Client: The target is a cyclin-like domain-containing protein from Mesangiospermae, possibly a single domain of it: MKILGEALKLCQPINSNSISVHRPRFCTLLQLNKSAQELAAHIGEVVINKCFCTRRNPISISAADIYLACQLEDKRKTQAEICKVTGLTEVTLCKVYKELQQCPP

The starting minibinder is: MSIIEILHEIFDKFGDIFGDFLSDLFDIVDDVEKDDDDDDKKKKKLIKKIKKALEEEAEKLKEKKPEKYPEFLELIEKLAKS

The predicted pose of the binder on its target:
Amino acid sequence: MKILGEALKLCQPINSNSISVHRPRFCTLLQLNKSAQELAAHIGEVVINKCFCTRRNPISISAADIYLACQLEDKRKTQAEICKVTGLTEVTLCKVYKELQQCPP
Amino acid sequence: MSIIEILHEIFDKFGDIFGDFLSDLFDIVDDVEKDDDDDDKKKKKLIKKIKKALEEEAEKLKEKKPEKYPEFLELIEKLAKS
Repeated sequence: MKILGEALKLCQPINSNSISVHRPRFCTLLQLNKSAQELAAHIGEVVINKCFCTRRNPISISAADIYLACQLEDKRKTQAEICKVTGLTEVTLCKVYKELQQCPP
Repeated sequence: MSIIEILHEIFDKFGDIFGDFLSDLFDIVDDVEKDDDDDDKKKKKLIKKIKKALEEEAEKLKEKKPEKYPEFLELIEKLAKS
């Protein structure tokens, strides 16, 4: 019983700030330019501020934000490249991306 | 001068107003990626569709914050020239 309580403390919530922690590492690994990184950061802020109805973890949200920004660049990244860096499956990335497309006003 | 730089400036200066535009942007990117066009044609489609969506948002901005409207139009024109 005591061990269970300690395990829950180790899983302390990585809140909305966790999106901003993971994004720089992913952007560095993908070698994104500064403008792409900053646009992905703004997209992430809008997603959080609009309280999009998703319980997706910060890594999934960061990956979708980065993918959107990458598609607007001349040097595009594939979903597979983003999944390799973030650890997501392509199915998961696609689902998160589509959930963000359907965000209510 | 690129699309991404112009959109970054728009989000930075006007992002509080454009919840609907972000959803439109996701849709536009998805629609363009479904086409089997080459990258040059996809880029032209992106610019055209994004410009149209921004012009629709400009009408909302004109009513809510008319003092910011001229700056927003300048950014739309920069996008069209990129």

Consultant: All structures and outcomes here are computed predictions, with no experiment to confirm them.

Client: Does F26L hurt the binder's binding?

Consultant: Yes, it is predicted to hurt. The edit trades an aromatic ring in the binder's second helix for a smaller aliphatic group. Neither version has a reliable placement on the target, so contacts cannot explain the drop. The starting design remains the incumbent.

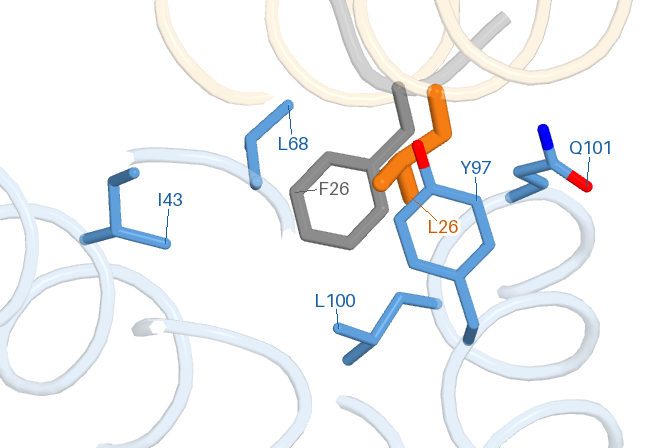
F26L near target I43, L68 and Y97, with the old side chain gray, the new one orange and target residues blue. Each close-up shows one of several predicted models, with close polar atoms joined by dashes; the discussion ignores those that don't recur across predictions.

Client: Estimate whether D30E improves, impairs, or maintains binding.

Consultant: It likely maintains it. The longer acid, also in the second helix, forms a salt bridge with target K98 and a hydrogen bond to target Q101. Those plausible contacts bring no clear advantage, so D30 stays.

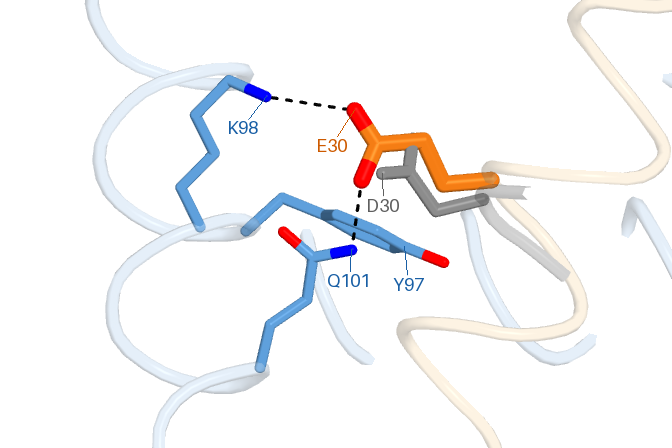
D30E with target Y97, K98 and Q101.

Client: Characterise the binding outcome of E5A/L7N/D30W/E33P.

Consultant: Predicted binding is essentially unchanged. The binder's W30 lies against target Y67, Q79, C94 and Y97, while its N7 only grazes target L39 and L72. A5 and P33 find no lasting partner. The incumbent's uncertain placement leaves no old contacts to compare, and none of these edits is kept.

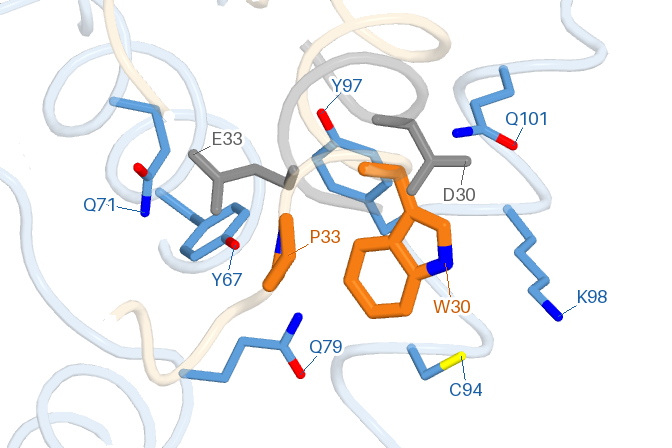
D30W and E33P with target residues including Y67, Q79, C94 and Y97.

Client: I'm worried I4R/L22M/L25I/V29I might wreck binding. Should I be?

Consultant: Yes, binding is predicted to worsen. This candidate puts a charge in place of a hydrophobic side chain in the first helix and reshapes hydrophobic positions in the second. Its position on the target is as uncertain as the incumbent's, and no single edit can be blamed.

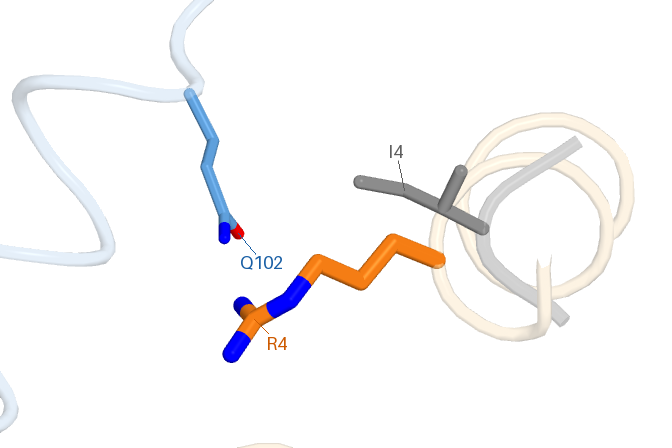
I4R with target Q102, the old binder laid onto the new pose.

Client: Does I4V hurt binding?

Consultant: No, it is predicted to help, and this candidate becomes the incumbent. The binder now has a credible placement, with V4 in its first helix nestled against target S35, A36, L39, L72 and E73. A compact nonpolar group plausibly suits that partly hydrophobic patch, though the contacts do not show why removing one carbon matters.

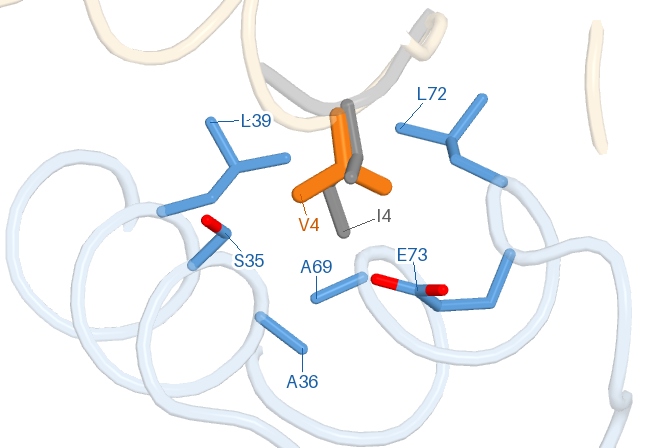
I4V with target S35, A36, L39, L72 and E73.

Client: Estimate the effect of K42Q on binding.

Consultant: It likely maintains binding. K42, in the binder's third helix, sits against target R76, placing positive charges close together. Glutamine replaces that with a hydrogen bond, and binder E33 gains contact with target Y67. The chemistry looks more comfortable, yet there is no clear gain, so K42 stays.

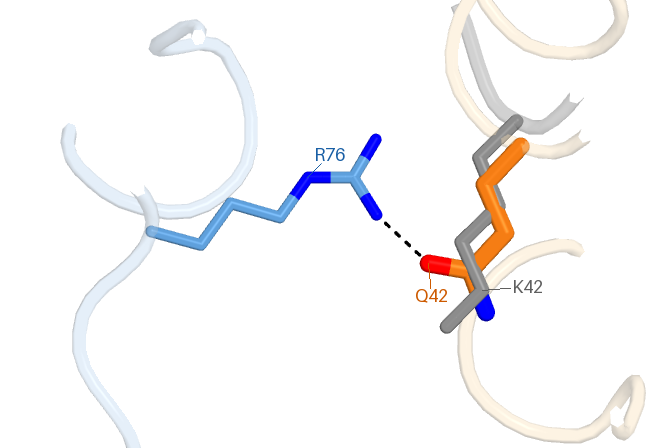
K42Q with target R76.

Client: Characterise the outcome of V29I by itself.

Consultant: Binding is predicted to be impaired. In the incumbent, binder V29 rests against target L68, Q71 and L72. With isoleucine, the binder can no longer be placed reliably. I infer a snug site with little room for an extra carbon, and valine stays.

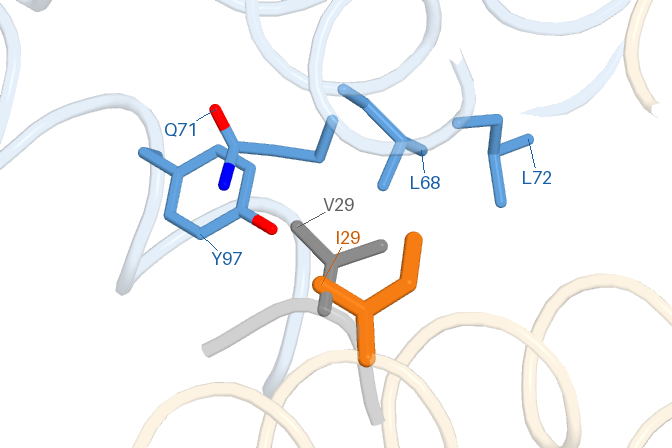
V29I with target L68, Q71, L72 and Y97.

Client: Should I worry about F26Q?

Consultant: Yes, predicted binding worsens. The binder's F26 ring sits among target I43, L68, Y97, L100 and Q101, with a backbone hydrogen bond involving Y97. With glutamine, the binder's placement becomes uncertain. Since leucine also fares worse, this largely hydrophobic hollow probably needs the ring's size and shape as well as its nonpolar character. F26 stays.

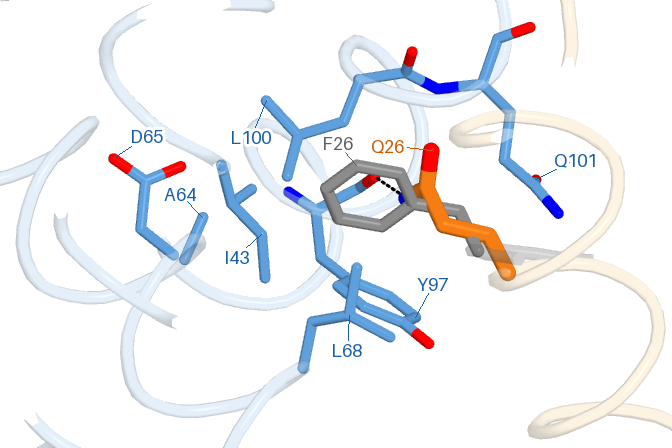
F26Q with target residues including I43, L68, Y97 and L100.

Client: Does I3R hurt binding?

Consultant: No, it is expected to be essentially unchanged. Either side chain leans on target L72, arginine presumably through its hydrocarbon stem. Elsewhere, binder F11 gains contact with target I43, while binder L22 loses I43 and binder L25 loses L72, among other shifts. This position near the start of the first helix seems tolerant, and I3 stays.

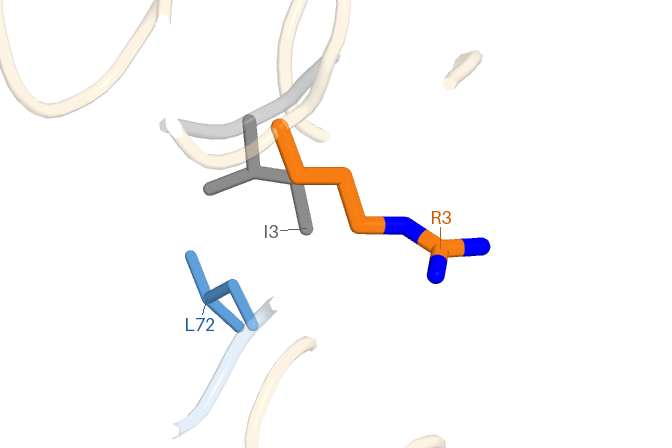
I3R with target L72.

Client: Estimate whether H8N improves, impairs, or maintains binding.

Consultant: It likely improves it greatly, giving a new incumbent. H8, in the binder's first helix, hydrogen bonds to target E38 and touches E38 and H42. Asparagine keeps touching both, adds target L39, and hydrogen bonds to the backbone of S35 and L39. A short amide gripping the main chain probably fixes the helix more precisely. The gain comes despite binder D12 now lying near the similarly charged target E38.

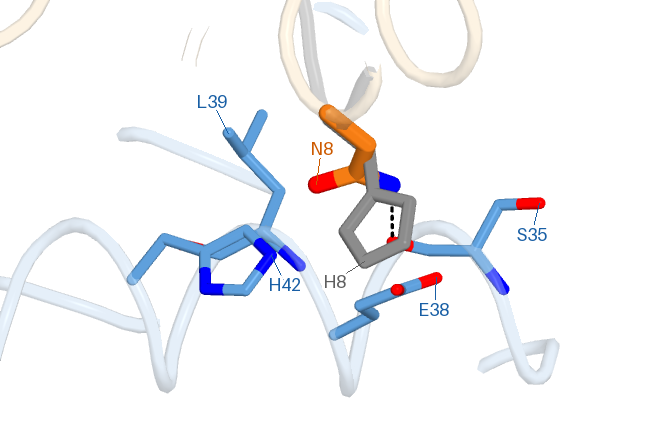
H8N with target S35, E38, L39 and H42.

Client: Characterise the binding outcome of M1S/G19A.

Consultant: Predicted binding improves, and both edits carry forward. At the binder's tip, M1 has no stable partner, whereas S1 hydrogen bonds to the backbone of target L72 and engages E73 through its own backbone. In the second helix, G19's backbone bond to target K50 gives way to A19 touching target V46, and binder F18 gains target I43. Alanine also generally steadies helices, but the credit cannot be divided between the edits.

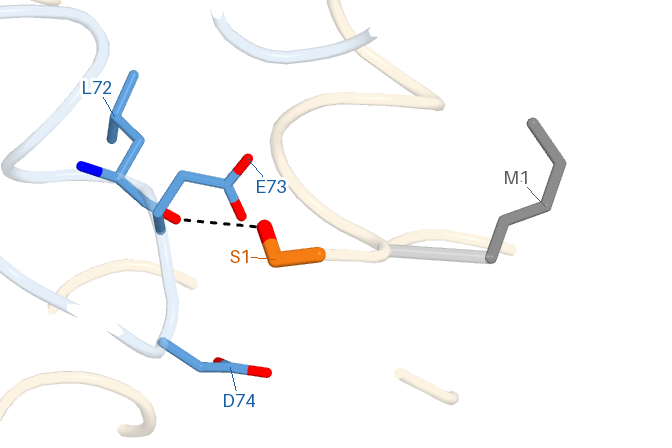
M1S with target L72, E73 and D74, the old binder laid onto the new pose.

Client: I'm worried N8S/D20S might wreck binding. Should I be?

Consultant: Yes, it is predicted to weaken, so the incumbent stands. Binder S8 still touches target L39 but swaps asparagine's backbone bonds for a hydrogen bond to target E38, as histidine has. Binder F18 also loses target L39 and H42. Binder D20 only brushes target P105, and S20 has no lasting contact, so position 8 is the likelier cause, though this pair does not isolate it.

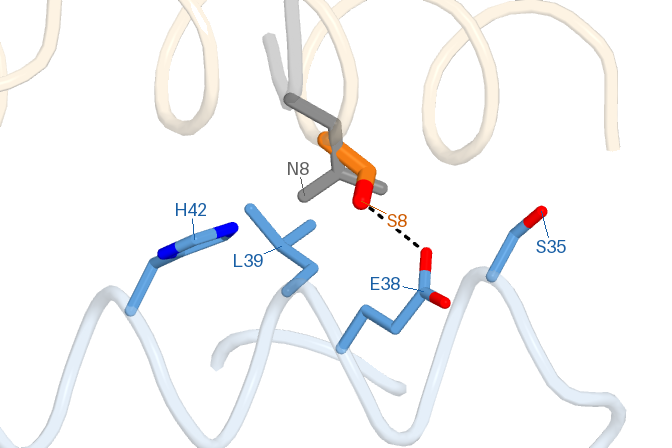
N8S with target S35, E38, L39 and H42.

Client: Does V4L/E5I/D20N/D27S hurt binding?

Consultant: No, the prediction is about level. Binder L4 occupies much the same patch as valine, touching target A36 instead of L39, while positions 5 and 20 stay marginal. Binder S27 touches target Q101 without D27's hydrogen bond. Binder F11 gains target L39, I43 and V46, but S1 loses its hold on target L72 and E73. Gains and losses may cancel, and the incumbent stays.

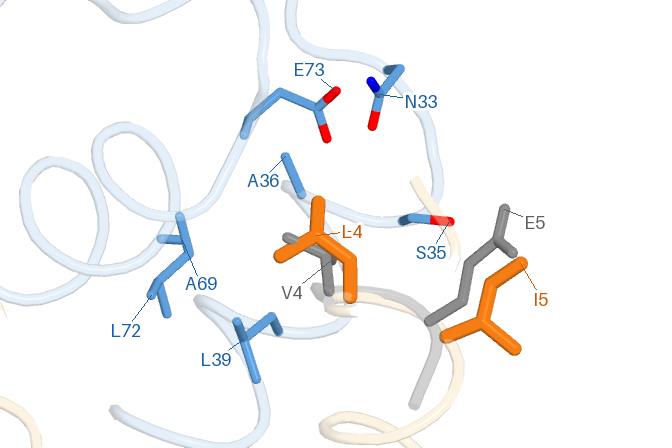
V4L and E5I with target residues including S35, A36, L72 and E73.

Client: Estimate the effect of S23N.

Consultant: It likely maintains binding. S23, in the binder's second helix, only skims target Q101 and C103. Asparagine reaches the C103 backbone with a hydrogen bond, but the salt bridge from binder D30 to target K98 disappears. That may be an even trade, and the edit is not adopted here.

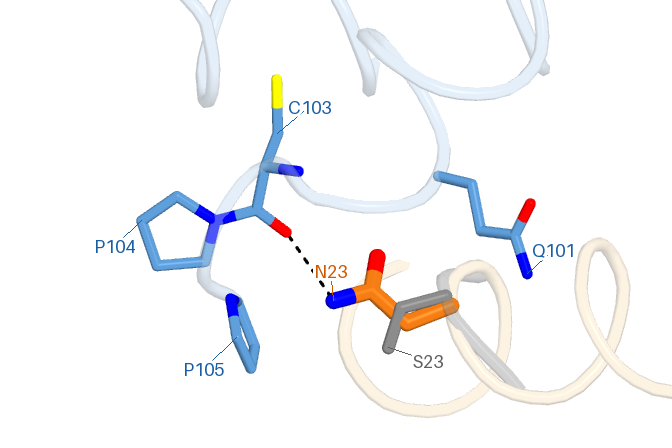
S23N with target Q101, C103, P104 and P105.

Client: Characterise the outcome of E56K.

Consultant: Predicted binding is unchanged. This third-helix position has no sustained contact with the target under either charge. Binder D12 no longer lies near target E38, without evident benefit, and the incumbent stands.

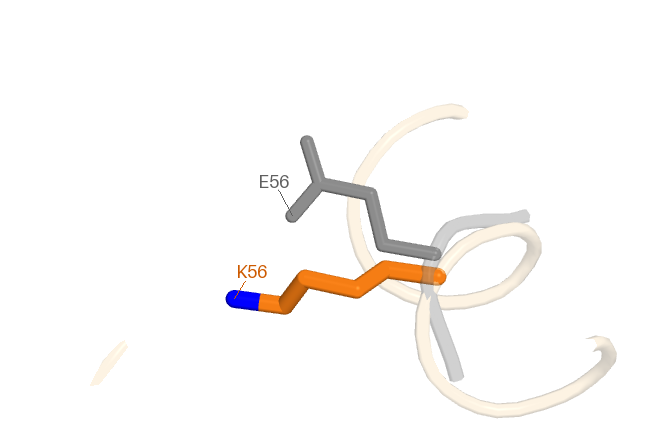
E56K, with no target residue close enough to draw.

Client: Should I be worried about L79I?

Consultant: No, it seems to leave predicted binding alone. Neither side chain engages the target from the binder's fourth helix. Binder F18 loses contact with target I43 at no apparent cost, and L79 stays.

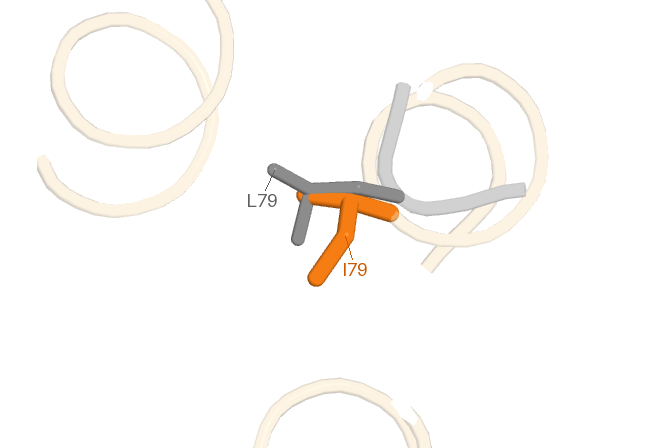
L79I, with no target residue near enough to show.

Client: Does S23N/E33M/D39S/E56K hurt binding?

Consultant: No, it is predicted to help, and all these edits enter the incumbent. Binder N23 hydrogen bonds to target K50 and the C103 backbone. Binder E33 and D39 both give up salt bridges with target R76: M33 instead lies against target Q71 and R76, and S39 hydrogen bonds to R76. K56 stays clear of the target. Some packing is lost, including binder A19 on target V46.

Since S23N and E56K are each neutral alone, the gain probably involves the edits around R76, or the combination. Salt bridges exposed to water often contribute little, which may make these replaceable.

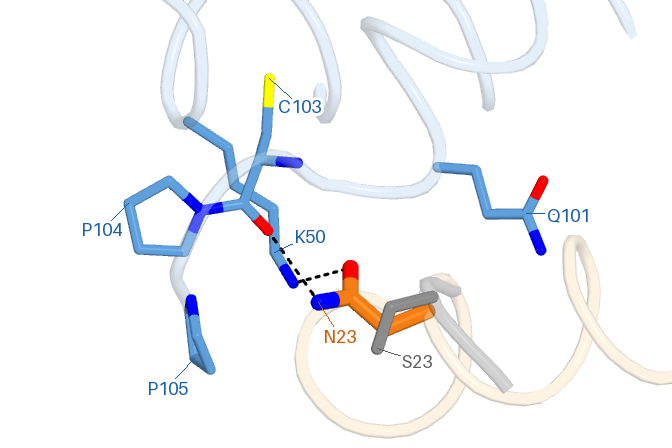
S23N with target K50, Q101, C103, P104 and P105.

Client: Estimate whether L7M/N23Q/S39L/K43L improves, impairs, or maintains binding.

Consultant: It likely impairs it severely, so the incumbent stays. Binder M7 touches target L39 just as leucine does, but the other edits remove polar links. Binder Q23 rests on target F52 and Q101 without asparagine's bonds to K50 and C103. The leucine at binder position 39 only grazes target R76, and the one at 43 forfeits lysine's salt bridge with target D74. Binder A19 also loses its backbone bond to target K50, and binder F26 loses target V47. The lost polar links are a plausible cause, though no edit is isolated.

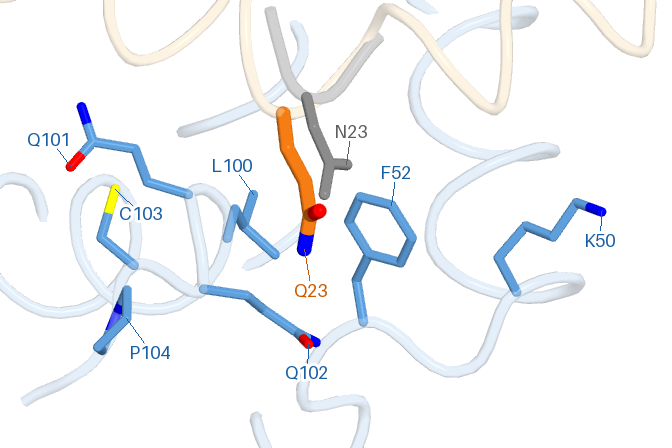
N23Q with target residues including K50, F52, Q101 and C103.

Client: Which design is best overall?

Consultant: The incumbent, carrying M1S/I4V/H8N/G19A/S23N/E33M/D39S/E56K. It is predicted to bind far better than the start, with a confidently modelled interface: SSIVEILNEIFDKFGDIFADFLNDLFDIVDDVMKDDDDSDKKKKKLIKKIKKALEKEAEKLKEKKPEKYPEFLELIEKLAKS

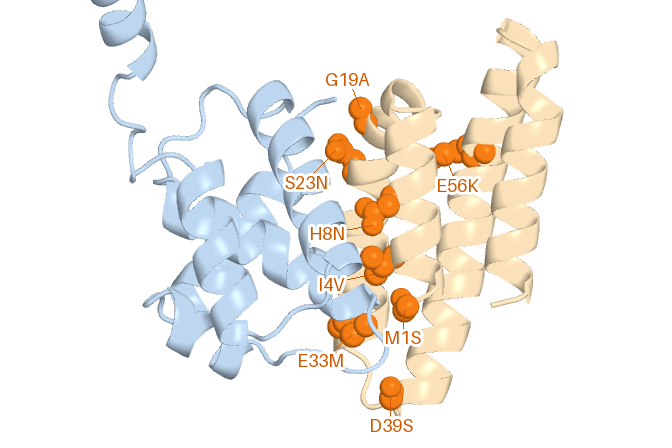
The final complex, with the target pale blue, the binder pale orange and side chains that differ from the start as orange spheres.

Client: What does this target want from a binder?

Consultant: The predictions favor a closely fitted hydrophobic face on the first two helices. Aromatic F26 sits among target V47, L68, Y97 and L100, and small V29 meets target L68, Q71 and L72. Binder position 4 suits a compact nonpolar residue near target L39 and L72, with valine best supported and leucine tolerated alongside other edits. Binder L7, F18, L22 and L25 extend that face.

Around it, they favor short polar side chains that reach the target's backbone, above all N8 at target S35 and L39. With less direct evidence, they support binder S1 at target L72 and E73, N23 at target K50 and C103, M33 and S39 at target R76, and K43 at target D74.

They disfavor replacing the ring at binder position 26, enlarging 29, or putting histidine and probably serine at 8. Stripping the polar links at 23, 39 and 43 together also looks costly. Edits at distant positions 56 and 79 offer little alone, and an extra hydrogen bond or salt bridge does not by itself guarantee better predicted binding.